Researcher: The site centres on an aspartate, a negative charge set in a loop among a proline and leucines. It belongs to our target, a DUF5655 domain-containing protein from Bacteroidota, and the binder is a nanobody.

The target sequence: MDYIAENPRIAHFFAGKSDITKSLFNHFIAEYYKIGHLHLVPTKTMIALATTGDDGPRIAWVSQLGKNFVHVVFPFRQLYPDNLCFTKMGQVPGSNQYNHHFRMYNPEDVNAEVKKFMKLAYKELG

The starting nanobody: QVQLQESGGGLVQAGGSLRLSCAASGIILSNSVLAWYRQTPGKQRERIAIIAATGKTKYVDSVKGRFTISRDDAKNTMYLQMNSLIPEDTAVYYCNLFKRIGGIWLQFWGRGTQVTVSS

In silico complex, binder last:
């Protein structure tokens, strides 16, 4: 499924991006749609994943589209330090938001642990 | 004051073994989540092994069965036993600590130790 073609509002984020990066994005979104419905909402610099419409809760952010990777941030309300999949974790200063950073280089990086946290974000933030 | 100091890195031939240590000072390791990360040039640092306060461990597939994380809370030290090393294991290895004290999460990093695996 080509979620970029189906969502023209986010297409500009992919201008000049490799087929590898586009394929990783489409794979991540496909795996998320197995969990539940999403709205792909453009912001100034990021693609927000929202659950109940364009103004609904944000459960994740596609914060960077690299040469051969997709970077995703989960804005959990607590720290989950017992994981292998988050390369960076930290509190947003002055808030109860704890950004958990997942960088995807291969389709296989969306593994059982990542899917657990994708489901958790859907349930807790959505 | 809080310091995490890695040791035990170096040059080793493929198939060999190393044991990394991470000694903590200024903080008690008990009741913490401890991890080893590694970083190769041009790539983001990756988390490869963790050990929870309970002693439960997790490993990425690329090191599972070859690497063993452990902790010795009496010595305030964490270890990574690295067996059957391959050139792809060449990286700077960092120890990492998360501990919740007084409702606040504290995070500390070591300075890193180089591991080089020659073919």
């Amino acid at each position: 499924m080509d979620y970029i073609a189906e969502n023209p509002r986010i297409a500009h984020f992919f201008a000049g991006k490799s087929d590898i990066t586009k394929s990783l994005f489409n794979h991540f979104i496909a795996e998320y749609y197995k969990i539940g419905h999403l709205h792909l909402v453009p912001t100034k610099t990021m693609i927000a994943l929202a659950t109940t419409g364009d103004d609904g809760p944000r459960i994740a952010w596609v914060s960077q589209l690299g040469k051969n990777f997709v970077h995703v941030v989960f804005p959990f309300r607590q720290l989950y330090p017992d994981n292998l999949c988050f390369t960076k974790m930290g509190q947003v200063p002055g808030s109860n938001q704890y950004n958990h950073h997942f960088r995807m280089y291969n389709p296989e990086d969306v593994n059982a642990e990542v899917k657990k946290f994708m489901k958790l974000a859907y349930k807790e933030l959505g | 004051q809080v310091q995490l100091q890695e040791s035990g890195g170096g040059l080793v031939q493929a198939g060999g073994s190393l044991r990394l240590s991470c000694a903590a000072s200024g903080i008690i390791l008990s009741n913490s989540v401890l991890a080893w990360y590694r970083q190769t040039p041009g790539k983001q640092r990756e988390r490869i092994a963790i050990i929870a306060a309970t002693g439960k461990t997790k490993y990425v597939d690329s090191v599972k069965g070859r690497f063993t994380i452990s902790r010795d809370d009496a010595k305030n030290t964490m270890y990574l036993q690295m067996n059957s090393l391959i050139p792809e294991d060449t990286a700077v290895y960092y120890c990492n600590l998360f501990k919740r004290i007084g409702g606040i999460w504290l995070q500390f990093w070591g300075r890193g130790t180089q591991v080089t695996v020659s073919s």

Modeller: Every complex here is a computed model, so structures and binding outcomes alike are predicted rather than measured. Numbering runs sequentially along each chain, with no antibody scheme. That aspartate is the target's Asp82, in a loop that also carries Leu79, Pro81, Asn83 and Leu84.

Researcher: Take asparagine in place of the binder's Ala52, a CDR2 residue with no steady target contact. What is the expected outcome against the starting design?

Modeller: Binding is likely improved, and this becomes the current lead. Asn52 hydrogen bonds to the target's Asp82, and the binder's Tyr37 gains a hydrogen bond to the backbone of target Thr87. An amide can donate to a carboxylate where a methyl cannot, which probably explains the gain.

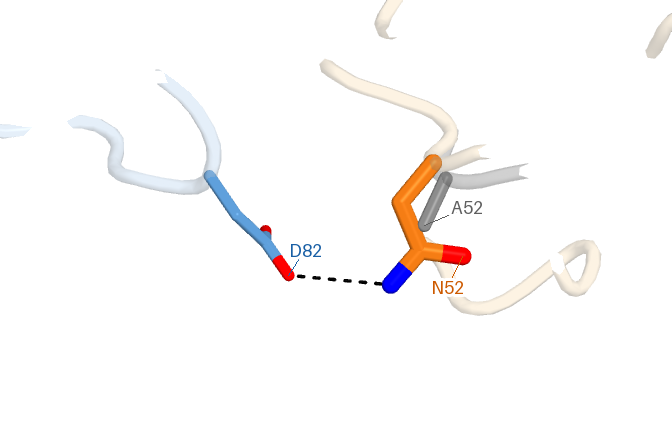
Asparagine in place of Ala52 beside Asp82, with the old side chain gray, the new one orange and the target blue. Each close-up shows one of several predicted models, with close polar atoms joined by dashes; the text goes by what most predictions agree on, which may be fewer bonds.

Researcher: Binder Val33, in CDR1, rests on target Pro81. Is the target bound less tightly with leucine there?

Modeller: Yes, less tightly in the prediction. Leu33 reaches both Pro81 and Asp82, and binder Gln44 gains a hydrogen bond to target Thr87, but Asn52 and Tyr37 lose theirs. The longer side chain may crowd Asp82 and shift the fit.

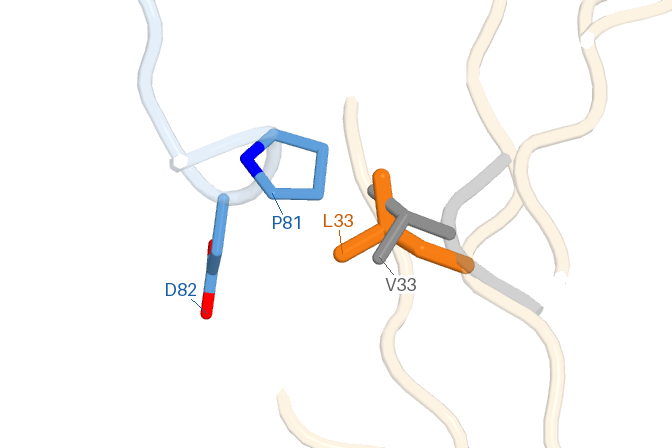
Leucine in place of Val33, with target Pro81 and Asp82.

Researcher: Binder Lys58, in CDR2, forms salt bridges with target Asp82 and Glu113, hydrogen bonds to the Asp82 backbone and lies against Leu84, though the target's positive Lys116 is close. Judge leucine in its place: does binding drop?

Modeller: Yes, predicted binding drops sharply. Leu58 keeps only the Leu84 contact. Elsewhere, Tyr37 loses its hydrogen bond and binder Ile50 leaves Leu84. Pairing with the acids seems worth much more than escaping the repulsion from Lys116.

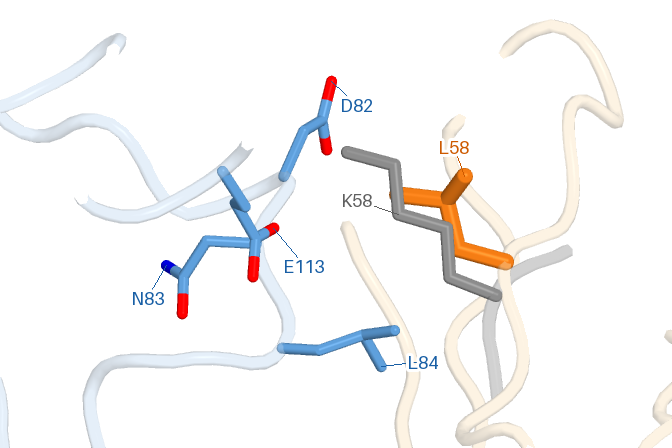
Leucine in place of Lys58, with target Asp82, Asn83, Leu84 and Glu113.

Researcher: Binder Phe98, in CDR3, sits against target Leu79, Pro81 and Met89. Would one anticipate weaker binding with lysine there?

Modeller: Yes, much weaker binding is anticipated, and no reliable pose emerges. Those target side chains are nonpolar, so burying a charge among them is presumably costly, as is losing the ring.

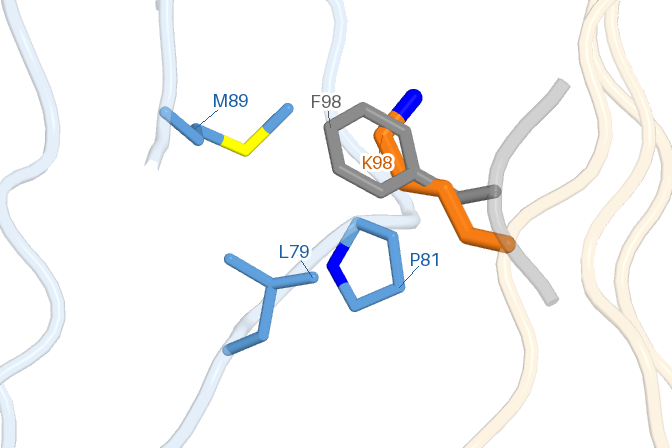
Lysine in place of Phe98, with target Leu79, Pro81 and Met89.

Researcher: This candidate combines serine in place of Ile50, glycine in place of Asn52, arginine in place of Tyr59 and isoleucine in place of Phe98. On the target, Ile50 contacts Asp82, Asn83 and Leu84, Asn52 bonds to Asp82, Tyr59 grazes Leu84, and Phe98 covers its nonpolar patch. Should the combination be avoided?

Modeller: Yes, predicted binding falls steeply, and the model cannot place the binder with confidence. A hydrogen bond donor and nonpolar bulk disappear together, so no single replacement can be blamed.

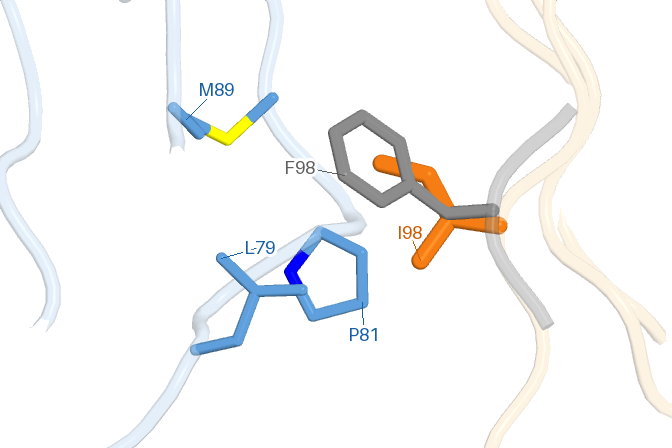
Isoleucine in place of Phe98, with target Leu79, Pro81 and Met89.

Researcher: Binder Trp105, in CDR3, lies on target Leu79 and Pro81. Tighter or looser with leucine in its place?

Modeller: Far looser by prediction, with no dependable pose. Leucine is hydrophobic too, but it probably cannot replace the broad, flat face that tryptophan offers a proline ring.

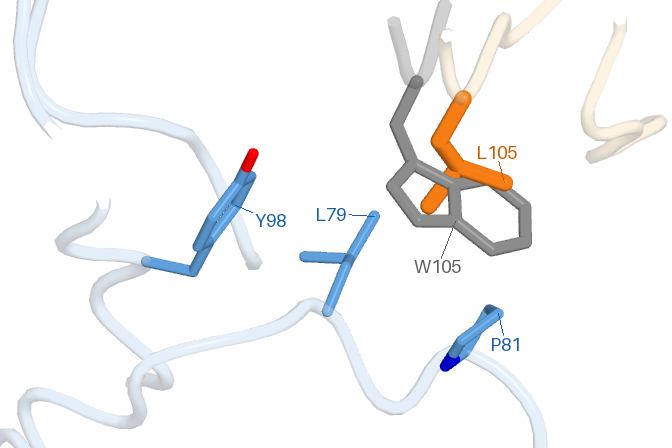
Leucine in place of Trp105, with target Leu79, Pro81 and Tyr98.

Researcher: What is expected of tyrosine in place of that same Trp105, relative to the current lead?

Modeller: Binding is likely impaired, though less than with leucine. Tyr105 still meets Leu79 and Pro81, while Tyr37 loses its bond to Thr87. An aromatic ring appears to do part of the job, and the larger indole to do it better.

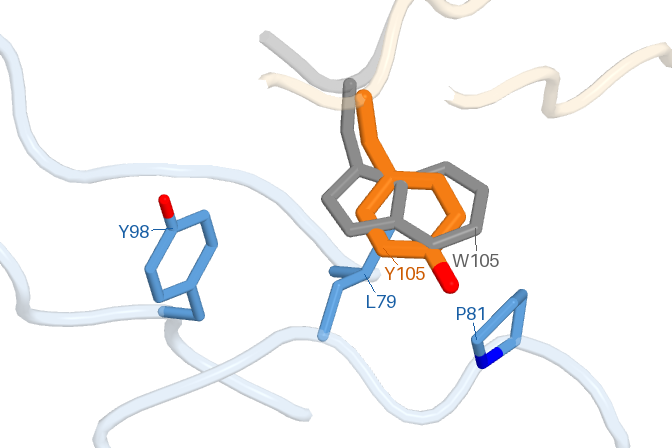
Tyrosine in place of Trp105, with target Leu79, Pro81 and Tyr98.

Researcher: Binder Ile104, next door in CDR3, has no consistent contact with the target. Does tyrosine there loosen the hold?

Modeller: No, the predicted hold is about equally tight, and the current lead keeps its isoleucine. Tyr104 finds no lasting partner either, which is probably why the added ring matters so little.

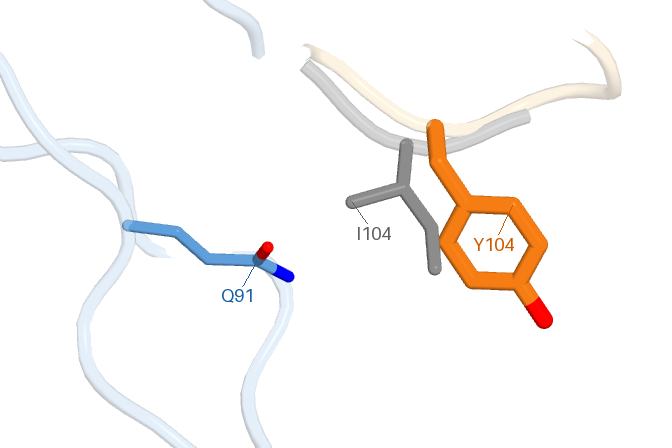
Tyrosine in place of Ile104, with target Gln91.

Researcher: Judge valine in place of binder Ile50, the CDR2 residue against target Asp82, Asn83 and Leu84. Does binding drop?

Modeller: No, it climbs in the prediction, and Val50 joins Asn52 in the current lead. Valine only brushes Pro81, Asp82, Asn83 and Leu84, so the contacts do not explain the gain. Perhaps a slightly smaller nonpolar side chain lets the target loop settle more comfortably.

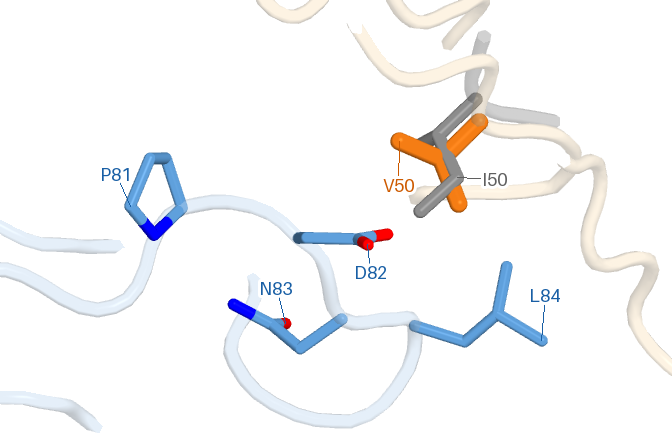
Valine in place of Ile50, with target Pro81, Asp82, Asn83 and Leu84.

Researcher: Binder Lys58 still pairs with target Asp82 and Glu113 and leans on Leu84. Would one anticipate weaker binding with threonine there?

Modeller: Yes, far weaker binding is anticipated, and the pose becomes uncertain. Threonine is polar but short and uncharged. Taken with the leucine result, this suggests the position needs a positive charge with enough reach to meet the acids.

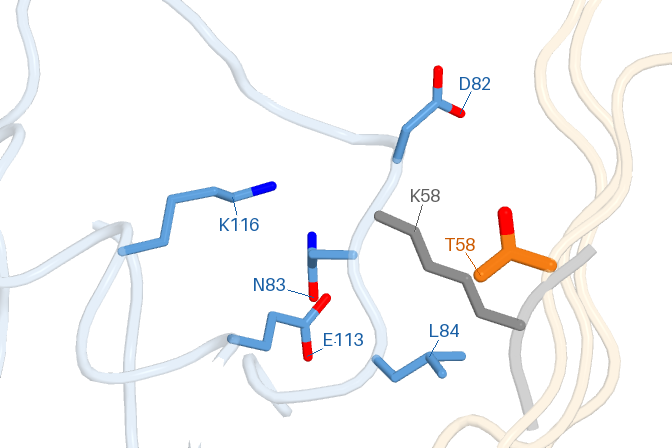
Threonine in place of Lys58, with target Asp82, Asn83, Leu84, Glu113 and Lys116.

Researcher: Should we avoid methionine in place of binder Phe98, the ring on target Leu79, Pro81 and Met89?

Modeller: Yes, modelled binding drops, though not as far as with lysine. Met98 keeps Leu79 and Met89 but loses Pro81, and Tyr37's bond to Thr87 goes too. A flexible nonpolar chain seems to cover only part of what the ring spans.

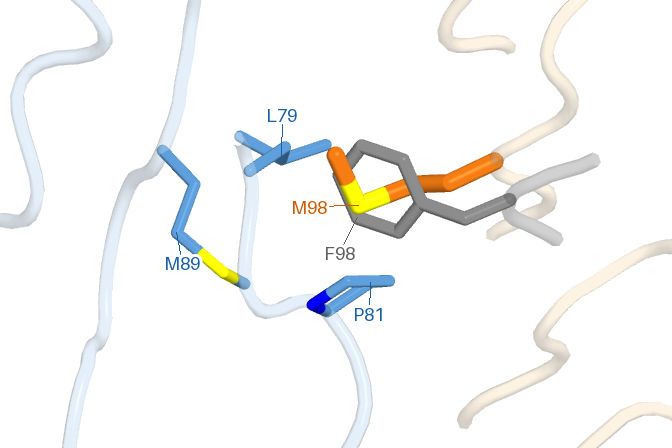
Methionine in place of Phe98, with target Leu79, Pro81 and Met89.

Researcher: Binder Thr54, in CDR2, makes no lasting target contact. Tighter or looser with serine?

Modeller: Neither, really, in the prediction, so the threonine stays. Ser54 is also clear of the target, where losing a methyl should matter little.

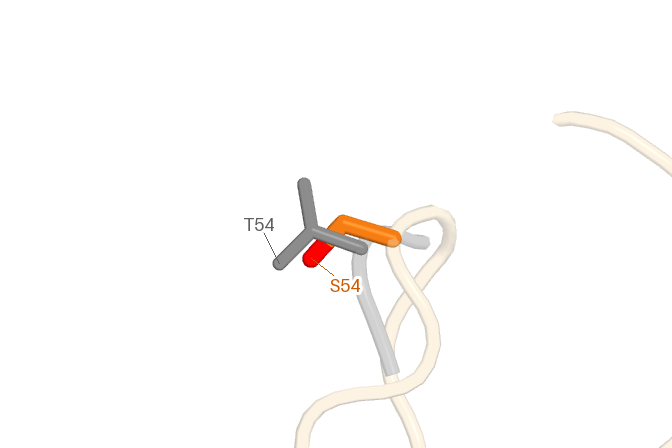
Serine in place of Thr54, with no target residue near enough to draw.

Researcher: This candidate has isoleucine in place of Leu29 in CDR1, histidine in place of Tyr59 in CDR2, and, in CDR3, arginine in place of Gly102 and glutamate in place of Gln107. Leu29 and Gly102 have no steady contacts, while Tyr59 skims target Leu84 and Gln107 skims Met89. What is the expected outcome?

Modeller: Binding is likely improved, and all four enter the current lead. Ile29 and Arg102 have no steady partners, and His59 and Glu107 make the same glancing contacts as before. The contacts offer no explanation, and no one replacement can take the credit.

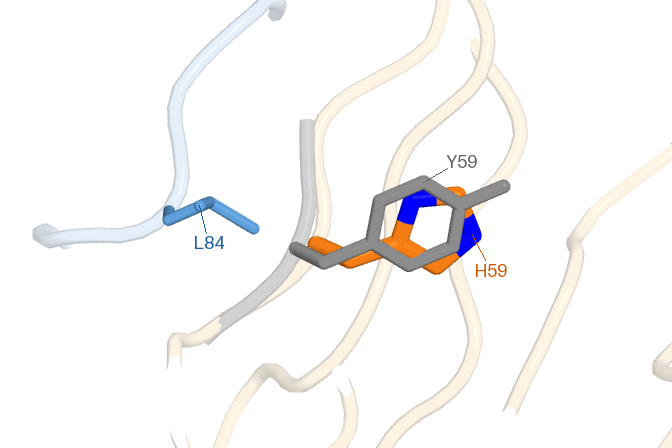
Histidine in place of Tyr59, with target Leu84.

Researcher: In this new setting, binder Trp105 still lies on target Leu79 and Pro81. Is the target held less tightly with leucine in its place?

Modeller: Yes, much less tightly, the prediction says. This time Leu105 does reach Leu79 and Pro81. Binder Asn52 stops packing against Asp82, and Lys58 is no longer near Lys116. Touching the same residues is apparently no substitute for covering them with a large ring.

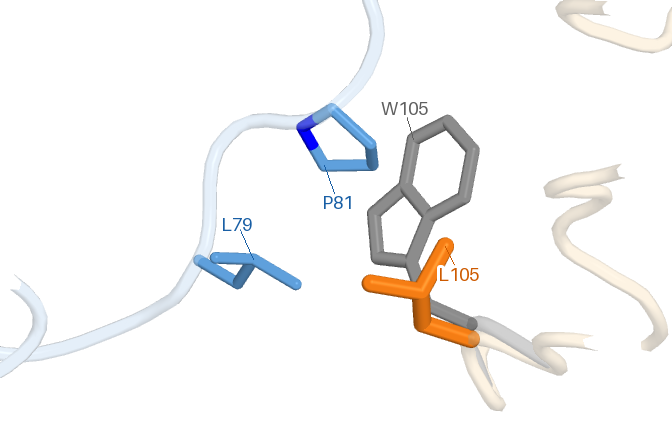
Leucine in place of Trp105, with the old binder laid onto the new pose beside target Leu79 and Pro81.

Researcher: Judge isoleucine in place of Val50, tyrosine in place of His59, glycine in place of Arg102 and arginine in place of Ile104. Val50 now rests on target Leu84, His59 grazes it, and the other two have no steady contacts. Does binding drop?

Modeller: Yes, predicted binding drops, so the current lead stands. Ile50 again contacts Asp82, Asn83 and Leu84, while Asn52 no longer packs against Asp82. Tyr59 still only grazes Leu84, and Gly102 and Arg104 find no steady partners. Crowding at position 50 would fit the earlier preference for valine, but this combination cannot isolate it.

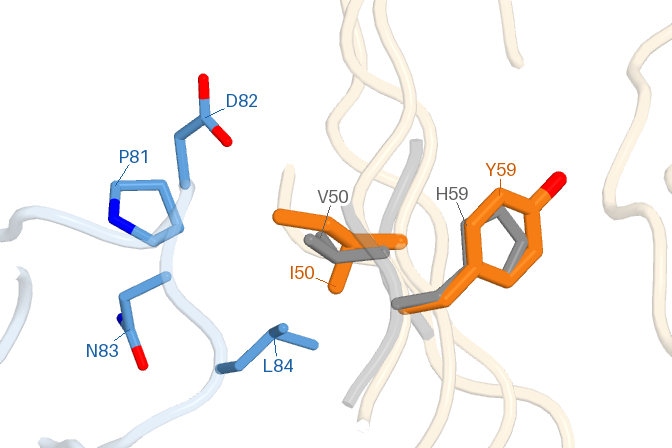
Isoleucine in place of Val50 and tyrosine in place of His59, with target Pro81, Asp82, Asn83 and Leu84.

Researcher: Which design comes out best overall?

Modeller: The one carrying Ile29, Val50, Asn52, His59, Arg102 and Glu107. It is predicted to bind far better than the start, with a confidently modelled interface.

Its sequence: QVQLQESGGGLVQAGGSLRLSCAASGIIISNSVLAWYRQTPGKQRERIAVINATGKTKHVDSVKGRFTISRDDAKNTMYLQMNSLIPEDTAVYYCNLFKRIRGIWLEFWGRGTQVTVSS

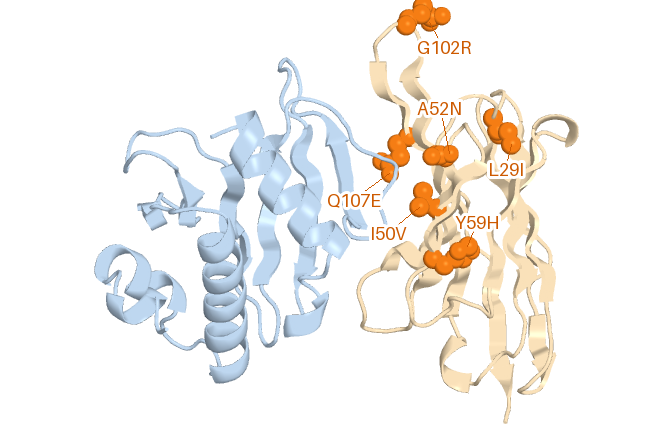
The final complex, with the target pale blue, the binder pale orange and the side chains that differ from the start as orange spheres.

Researcher: So what does this target want from a binder?

Modeller: The predictions favor aromatic cover for its nonpolar patch: binder Phe98 over target Leu79, Pro81 and Met89, and Trp105 over Leu79 and Pro81. For the target's acids, they favor the long, positive Lys58 bridging Asp82 and Glu113, with Asn52 donating a hydrogen bond to Asp82. Compact valines suit binder position 33, against Pro81, and position 50, against Leu84.

The binder's framework also takes part, though no candidate varies these residues. Tyr37 bonds to the backbone of target Thr87, Arg47 to the backbone of Pro81 and Asn83, and Gln44 to Arg103, while Val60 rests on Leu84.

The predictions disfavor removing the charge at binder position 58, giving up the ring at 98, shrinking the one at 105, and adding bulk at 33 or 50. The lone replacements at 54 and 104, which lack steady target contacts, make little predicted difference.